# Pairing a Minibinder with a Bacterial TonB C-Terminal Domain

How can a small protein hold on to an exposed strand edge with both greasy and charged side chains around it? The backbone offers hydrogen bonds, the nonpolar patches need covering, and the charges need partners or access to water. That was the problem posed by this site on a bacterial TonB C-terminal domain-containing protein.

The target sequence: MREHFTYIRDRIMNNISYPQTARKMGWSGKVTISFVICENGDAEDIKIIQSSGFGILDRSAVETVKKVLPFPEPPLRAEIVIPVVYRLN

The starting minibinder, 91 residues long: MKIERENPWIVRIRLEDAKKVLKKPKKKRFKFEKEKEGKPGYVEVFYDKKNDLVEIRQIEYKEGEEEKADKEFEEILDKVFEELKEEEEEE

In silico complex, binder last:
Amino acid sequence: MREHFTYIRDRIMNNISYPQTARKMGWSGKVTISFVICENGDAEDIKIIQSSGFGILDRSAVETVKKVLPFPEPPLRAEIVIPVVYRLN
Amino acid sequence: MKIERENPWIVRIRLEDAKKVLKKPKKKRFKFEKEKEGKPGYVEVFYDKKNDLVEIRQIEYKEGEEEKADKEFEEILDKVFEELKEEEEEE
């Protein structure tokens, strides 16, 4: 059984952290990120599809994708689109 | 405070890229239907004709059955990959 794409999603979600400044300021929102996972496990074309309204939250999500590279090599090149919600309480 | 994933999350496979992985690329279009009822999750498979890609969306999952829903999602992805492979082998 191959769990390549759900594993990739989980790697990102498990490694995102709430930026301390955003926590102190009470900023929240939803950011949707997109990236292409390559056959060699790298990510290309990392971008924000929909901004949370706060650059620090947006950058946190993008930097997390970079931080968890490389991924296990996927069976084929694919674009991954992931909504991330930063929620208070 | 917490960080949550939200659905839908999406995998997009360009047919051009799928053909690079397969030995004999195919031109045939894909026709997929959404699946629902009685399953741990709800997954849509869509062929985007304009961009020549297949989009697989995990729309929702039954609470408490996340692992089963993820298995279903990966099985659907495998099925998409098999469809691409079968078209190539007929050549």

Every structure and outcome here was computed, and no affinity was measured.

In the starting model, the binder's first two strands paired with the target's backbone at E79, V81, P83, V85 and R87. Its first helix lay beside target L76 and R77, and its second crossed the target's N-terminal region, around F5 and T6. A script chose the substitutions, and each design was built on and compared with the best so far, the incumbent.

## The second helix and target F5 and T6

We began with L77R in the binder's second helix, and it ranked far lower than the start. Leucine had rested against the ring of target F5. Arginine left that ring to touch and hydrogen-bond with target H4, while nearby binder E74 lost its hold on target R2, E3 and H4. The new polar bond was apparently poor compensation for giving up nonpolar contact and disturbing a neighbour.

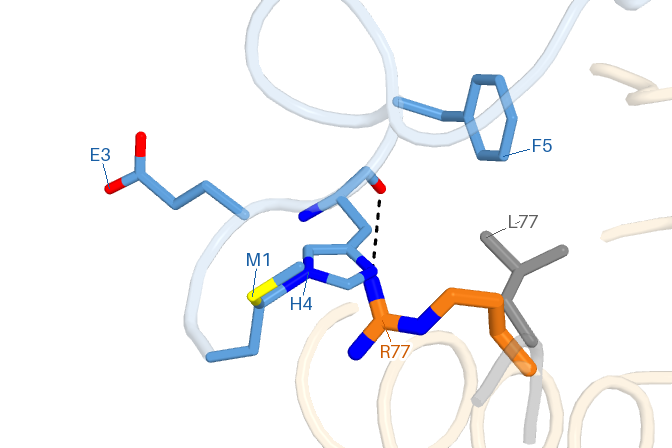
L77R near target M1, E3, H4 and F5, with the old side chain gray, the new one orange and target residues blue. Dashes in these pictures mark polar contacts in a single prediction; the discussion ignores those that don't recur across predictions.

With P8G/F73L, predicted binding was also sharply reduced. Binder P8, in the loop between the first two strands, had only grazed target P83, and F73, in the second helix, had grazed T6. The variant could not be placed on the target with confidence. Glycine may have loosened the loop, or leucine may have supported the helix less well, but the two effects could not be separated.

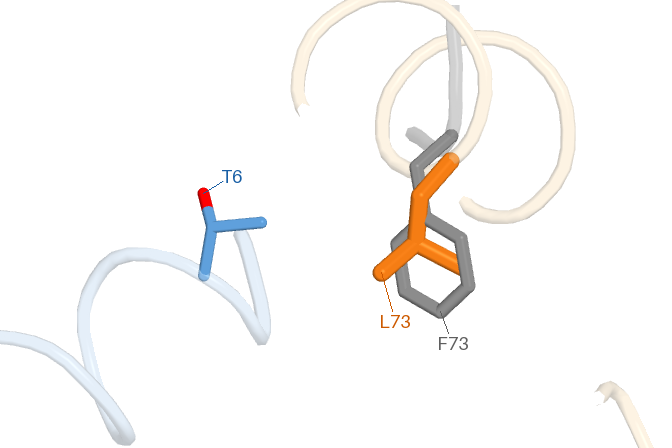
F73L beside target T6.

## The first strand and the ends of the site

K2W/F81Y left predicted binding essentially unchanged. At binder position 2, in the first strand, tryptophan kept lysine's backbone hydrogen bond and contact with target R87. In the second helix, tyrosine retained phenylalanine's contact with target L76 and also reached M1 and P75. Touching more of the target did not earn a higher rank, and the starting design stayed in place.

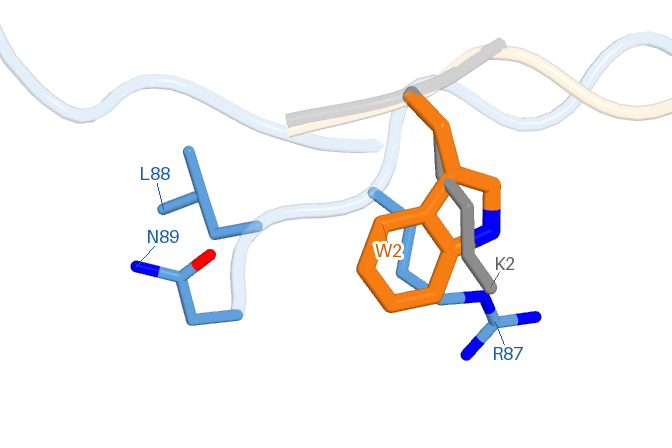
K2W with target R87, L88 and N89.

E4S/R5A trimmed two side chains on the first strand and was predicted to be harmless, though no improvement. Serine gave up the salt bridge to target R87 but kept the backbone bond to V85. Alanine still touched target R9 and M13, without putting a positive charge next to R9. Perhaps a lost attraction cancelled a relieved repulsion, or perhaps this stretch depended mostly on its backbone.

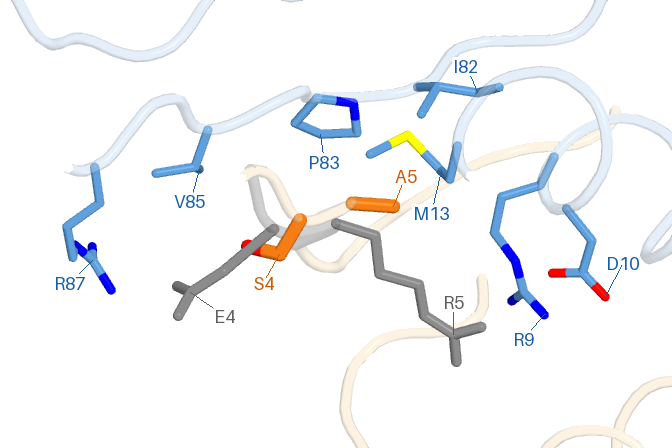
E4S/R5A among target R9, D10, M13, I82, P83, V85 and R87.

## The helices and the loop around target L76

Next came V21Q/E74D, which ranked higher. In the binder's first helix, valine had touched only target L76. Glutamine kept that contact, reached E39 and hydrogen-bonded to the backbone of P75. In the second helix, the shorter aspartate made fewer backbone bonds than glutamate but still engaged target H4 and T6. Glutamine's polar tip seemed well suited to a loop's exposed backbone, although either substitution could have supplied the gain. This design became the incumbent.

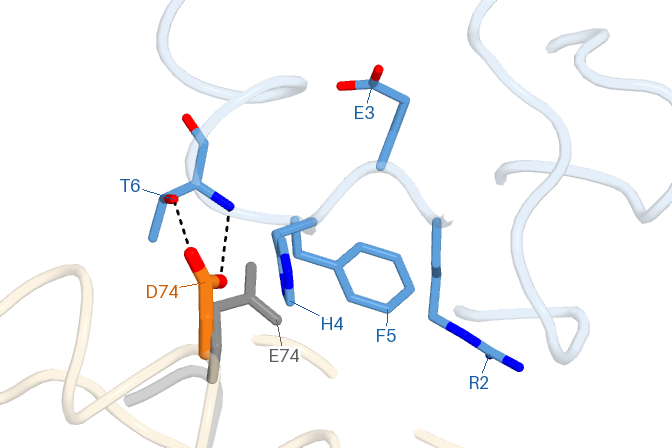
E74D alongside target R2, E3, H4, F5 and T6.

N7P/L84I was predicted to be harmful. Binder N7, in the loop after the first strand, had no steady target contact, and proline merely brushed P83. At position 84 in the second helix, leucine and isoleucine both skimmed target L76. Binder D74 lost its bond to the T6 backbone, but the contacts at the substituted positions explained little.

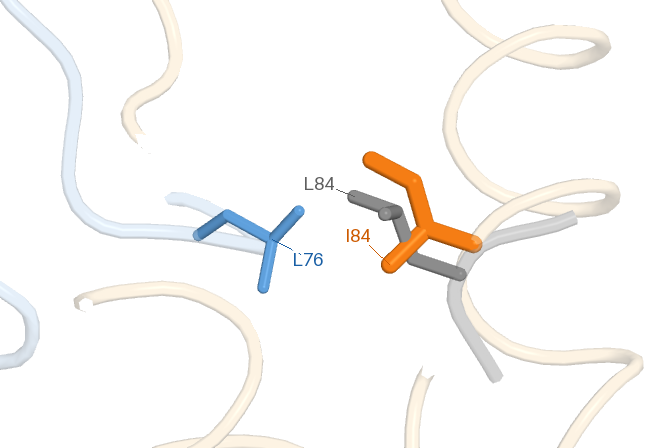
L84I next to target L76.

Predicted binding was reduced by N7P/D17E as well. Proline had no stable contact with the target. In the first helix, the longer glutamate still touched target R77 but lacked aspartate's salt bridge. Elsewhere, binder R5 lost its salt bridge to target D10, and D74 again lost its backbone bond. Either substitution might have been responsible.

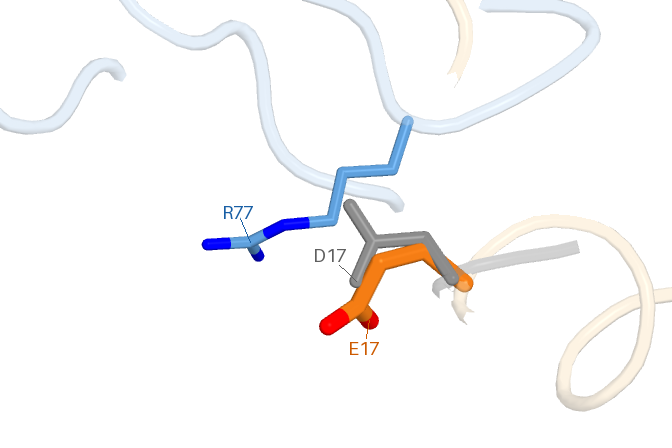
D17E facing target R77.

D17E/D78E ranked level with the incumbent, which was retained. This time E17 did form the salt bridge to target R77, so either acid could serve there. In the second helix, position 78 went from faint contact with target R2 and H4 to nothing steady. The comparison shifted suspicion for the previous loss toward N7P.

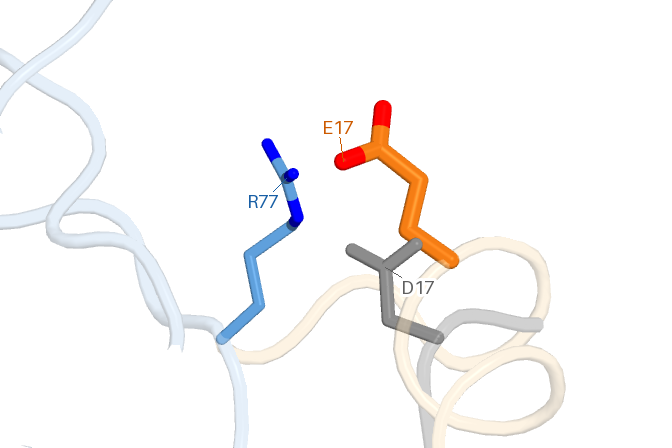
D17E and target R77.

P40Y/L77F improved predicted binding. Binder position 40 lay in a loop and had no steady target contact as either residue. At position 77, phenylalanine kept leucine's contact with target F5 and added P75, while binder L22 came against target L76. An aromatic ring plausibly suited this nonpolar surface, consistent with the earlier arginine result, though an indirect contribution from Y40 remained possible. Both substitutions were carried forward.

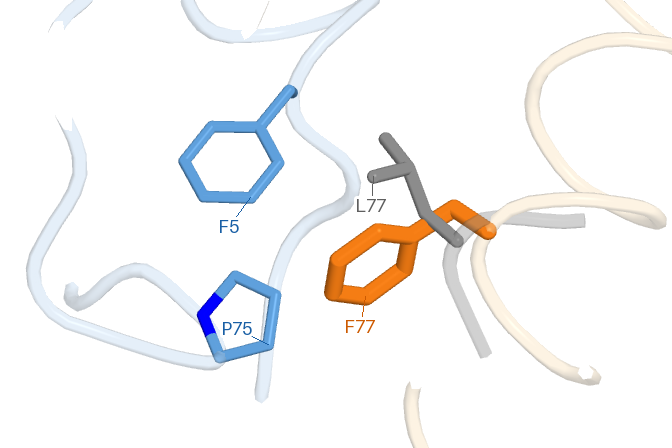
L77F with target F5 and P75.

## The second strand and the scaffold behind it

W9F/D78E made no appreciable difference to the ranking and was set aside. On the binder's second strand, phenylalanine covered target F5, T6, R9 and I80, as tryptophan had, and also touched I82. The smaller ring therefore seemed adequate. Binder D78 had by now acquired a hydrogen bond to target H4, which glutamate gave up without an evident net cost.

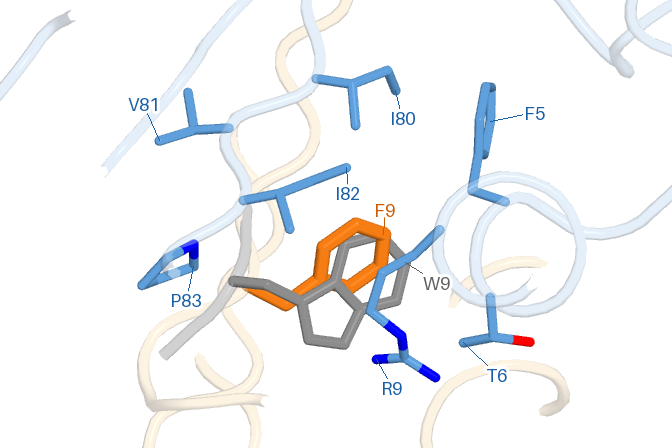
W9F amid target F5, T6, R9, I80, V81, I82 and P83.

E35R, a charge reversal in the binder's third strand, ranked higher and became the incumbent. Neither side chain made steady contact with the target, and the only other change was the loss of a hydrogen bond from binder Q58 to target R9. The contacts did not explain the gain. An effect on the binder's own fold or overall charge was conceivable.

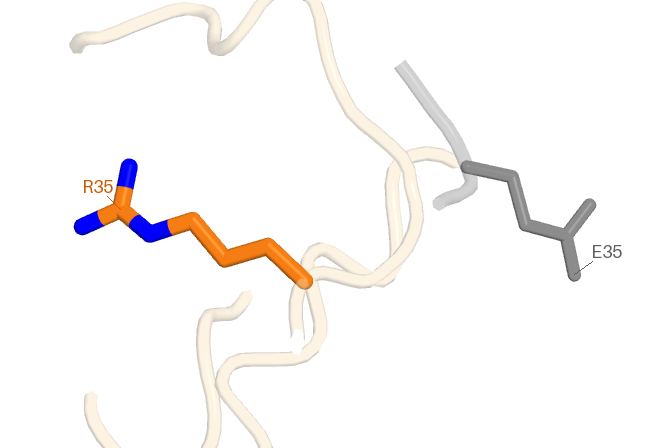
E35R, with the old binder laid onto the new pose and no target residue close enough to draw.

With I10H/Q21Y, predicted binding fell. On the second strand, histidine preserved isoleucine's backbone bond and contact with target V81, though it put a more polar group against that valine. In the incumbent, binder Q21 touched target E39, L76 and R77, and its hydrogen bond now went to the R77 backbone. Tyrosine kept only L76, and binder L22 lost contact with that leucine. A bulky ring may have fitted poorly here, but histidine could have shared the blame.

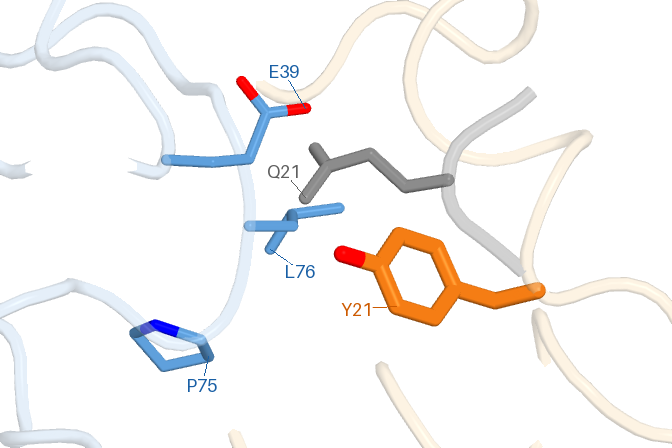
Q21Y near target E39, P75 and L76, with the old binder laid onto the new pose.

## The loop between the pairing strands

N7P/D78E ranked below the incumbent. Position 7 again made no steady target contact, and E78 gave up the hydrogen bond to target H4. Along the strand, binder E4 lost its packing against target R87, and E6 slipped away from P83. Since D78E had appeared in two neutral designs, proline was the likelier cause.

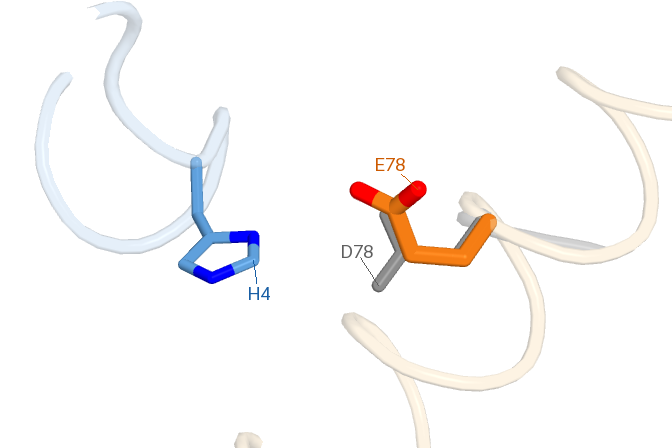
D78E beside target H4.

N7P on its own was predicted to be harmful, which isolated the effect. Neither asparagine nor proline held the target directly, yet neighbouring binder E6 again lost contact with target P83. Proline restricts the backbone and has no amide hydrogen. Placed just before binder P8, it probably constrained the loop in a way that suited the flanking strands less well.

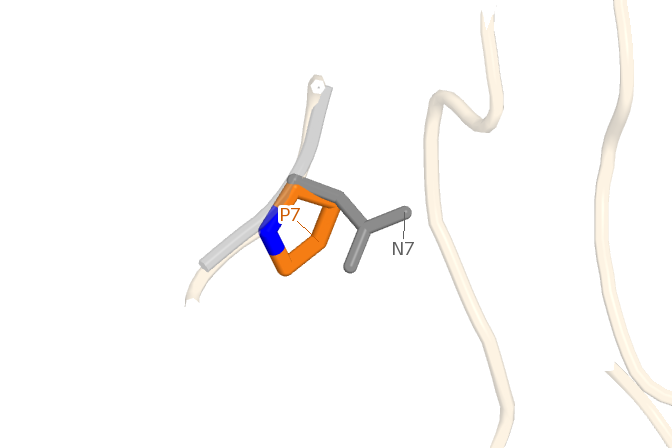
N7P, with no target residue near enough to be drawn.

## Around target R77 and I80

R14P, in the binder's second strand, also ranked lower. Arginine had no steady target contact, and proline only brushed target R77, so no lost contact accounted for the result. Proline is generally awkward in a strand, and it may have distorted the segment that presented binder R12 and I13 to the target.

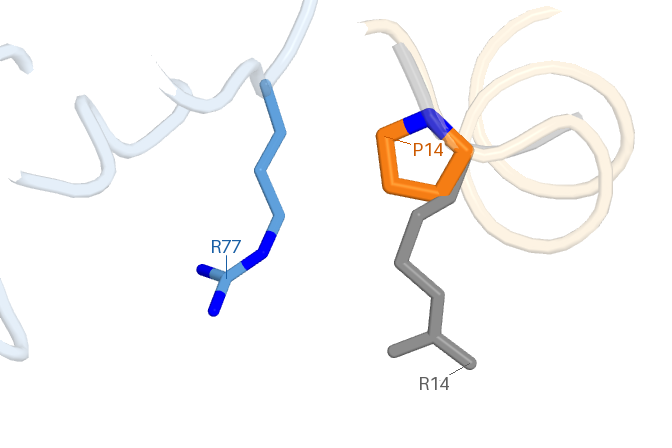
R14P near target R77.

Q21A/L22F, two neighbouring substitutions in the first helix, reduced predicted binding. Alanine scarcely reached target L76 and gave up glutamine's contacts with E39 and R77, including the backbone hydrogen bond. Phenylalanine lay against L76 as leucine had. Together with the tyrosine design, this suggested that glutamine's reach and polar tip mattered, although position 21 was never changed alone.

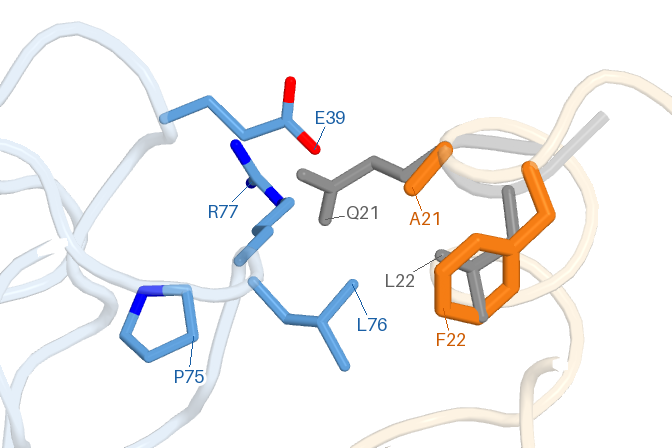
Q21A/L22F with target E39, P75, L76 and R77.

W9F/E88L ranked lower than the incumbent. F9 reproduced tryptophan's contacts and added target I82, as before. Position 88, in the binder's C-terminal tail, had no steady target contact as glutamate or leucine, though binder F81 lost touch with target P75. The earlier neutral design containing W9F pointed toward E88L, but the contacts offered no clear mechanism.

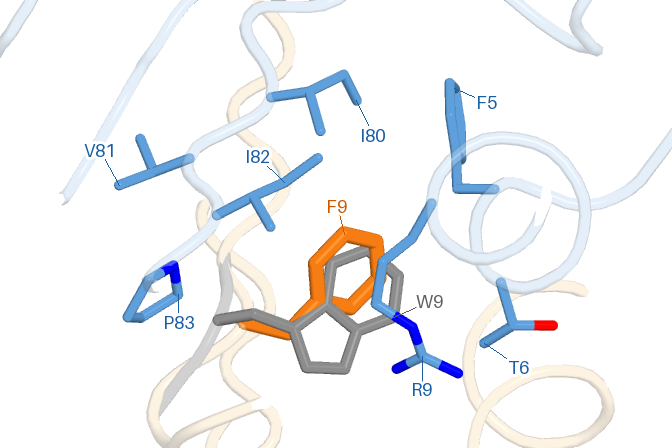
W9F against target F5, T6, R9, I80, V81, I82 and P83.

## What the target wants from a binder

The best design overall was the one produced by E35R, carrying V21Q/E35R/P40Y/E74D/L77F. It ranked far higher than the start, and its interface was predicted with confidence.

Its sequence: MKIERENPWIVRIRLEDAKKQLKKPKKKRFKFEKRKEGKYGYVEVFYDKKNDLVEIRQIEYKEGEEEKADKEFDEIFDKVFEELKEEEEEE

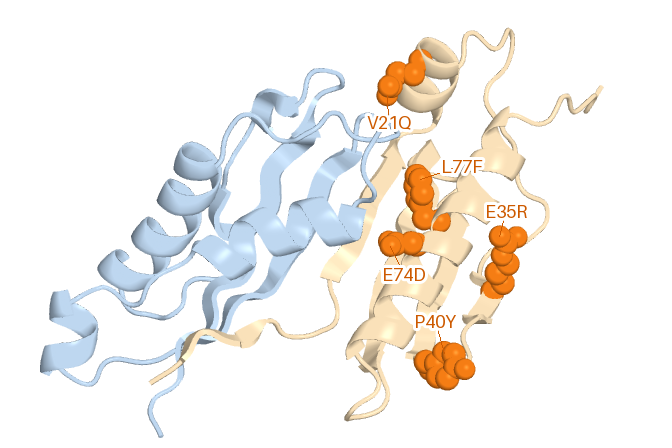
The whole final complex, with the target pale blue, the binder pale orange and side chains that differ from the start as orange spheres.

The predictions favored a binder that paired its backbone with the target's strand, here through positions 2, 4, 10 and 12, with some freedom in the side chains at 2 and 4. They favored nonpolar cover for target F5, I80, P75 and L76. This came from an aromatic ring at binder position 9, from F77 and F81, and from V11, I13 and L22. Binder I3, never varied, lay against target I16, Y18 and Y86.

Around that core, the favored designs had glutamine at binder position 21 to reach the target loop's backbone, aspartate at 74 beside target T6, and an acid at 17 facing target R77. They also carried R35 and Y40, neither of which held the target directly.

The predictions argued against arginine at binder position 77 and proline at 7 or 14. Less directly, they disfavored tyrosine or alanine at 21, leucine at 88, and replacing P8 and F73 together. Even away from the target, they favored leaving the pairing strands and their connecting loop free of new prolines.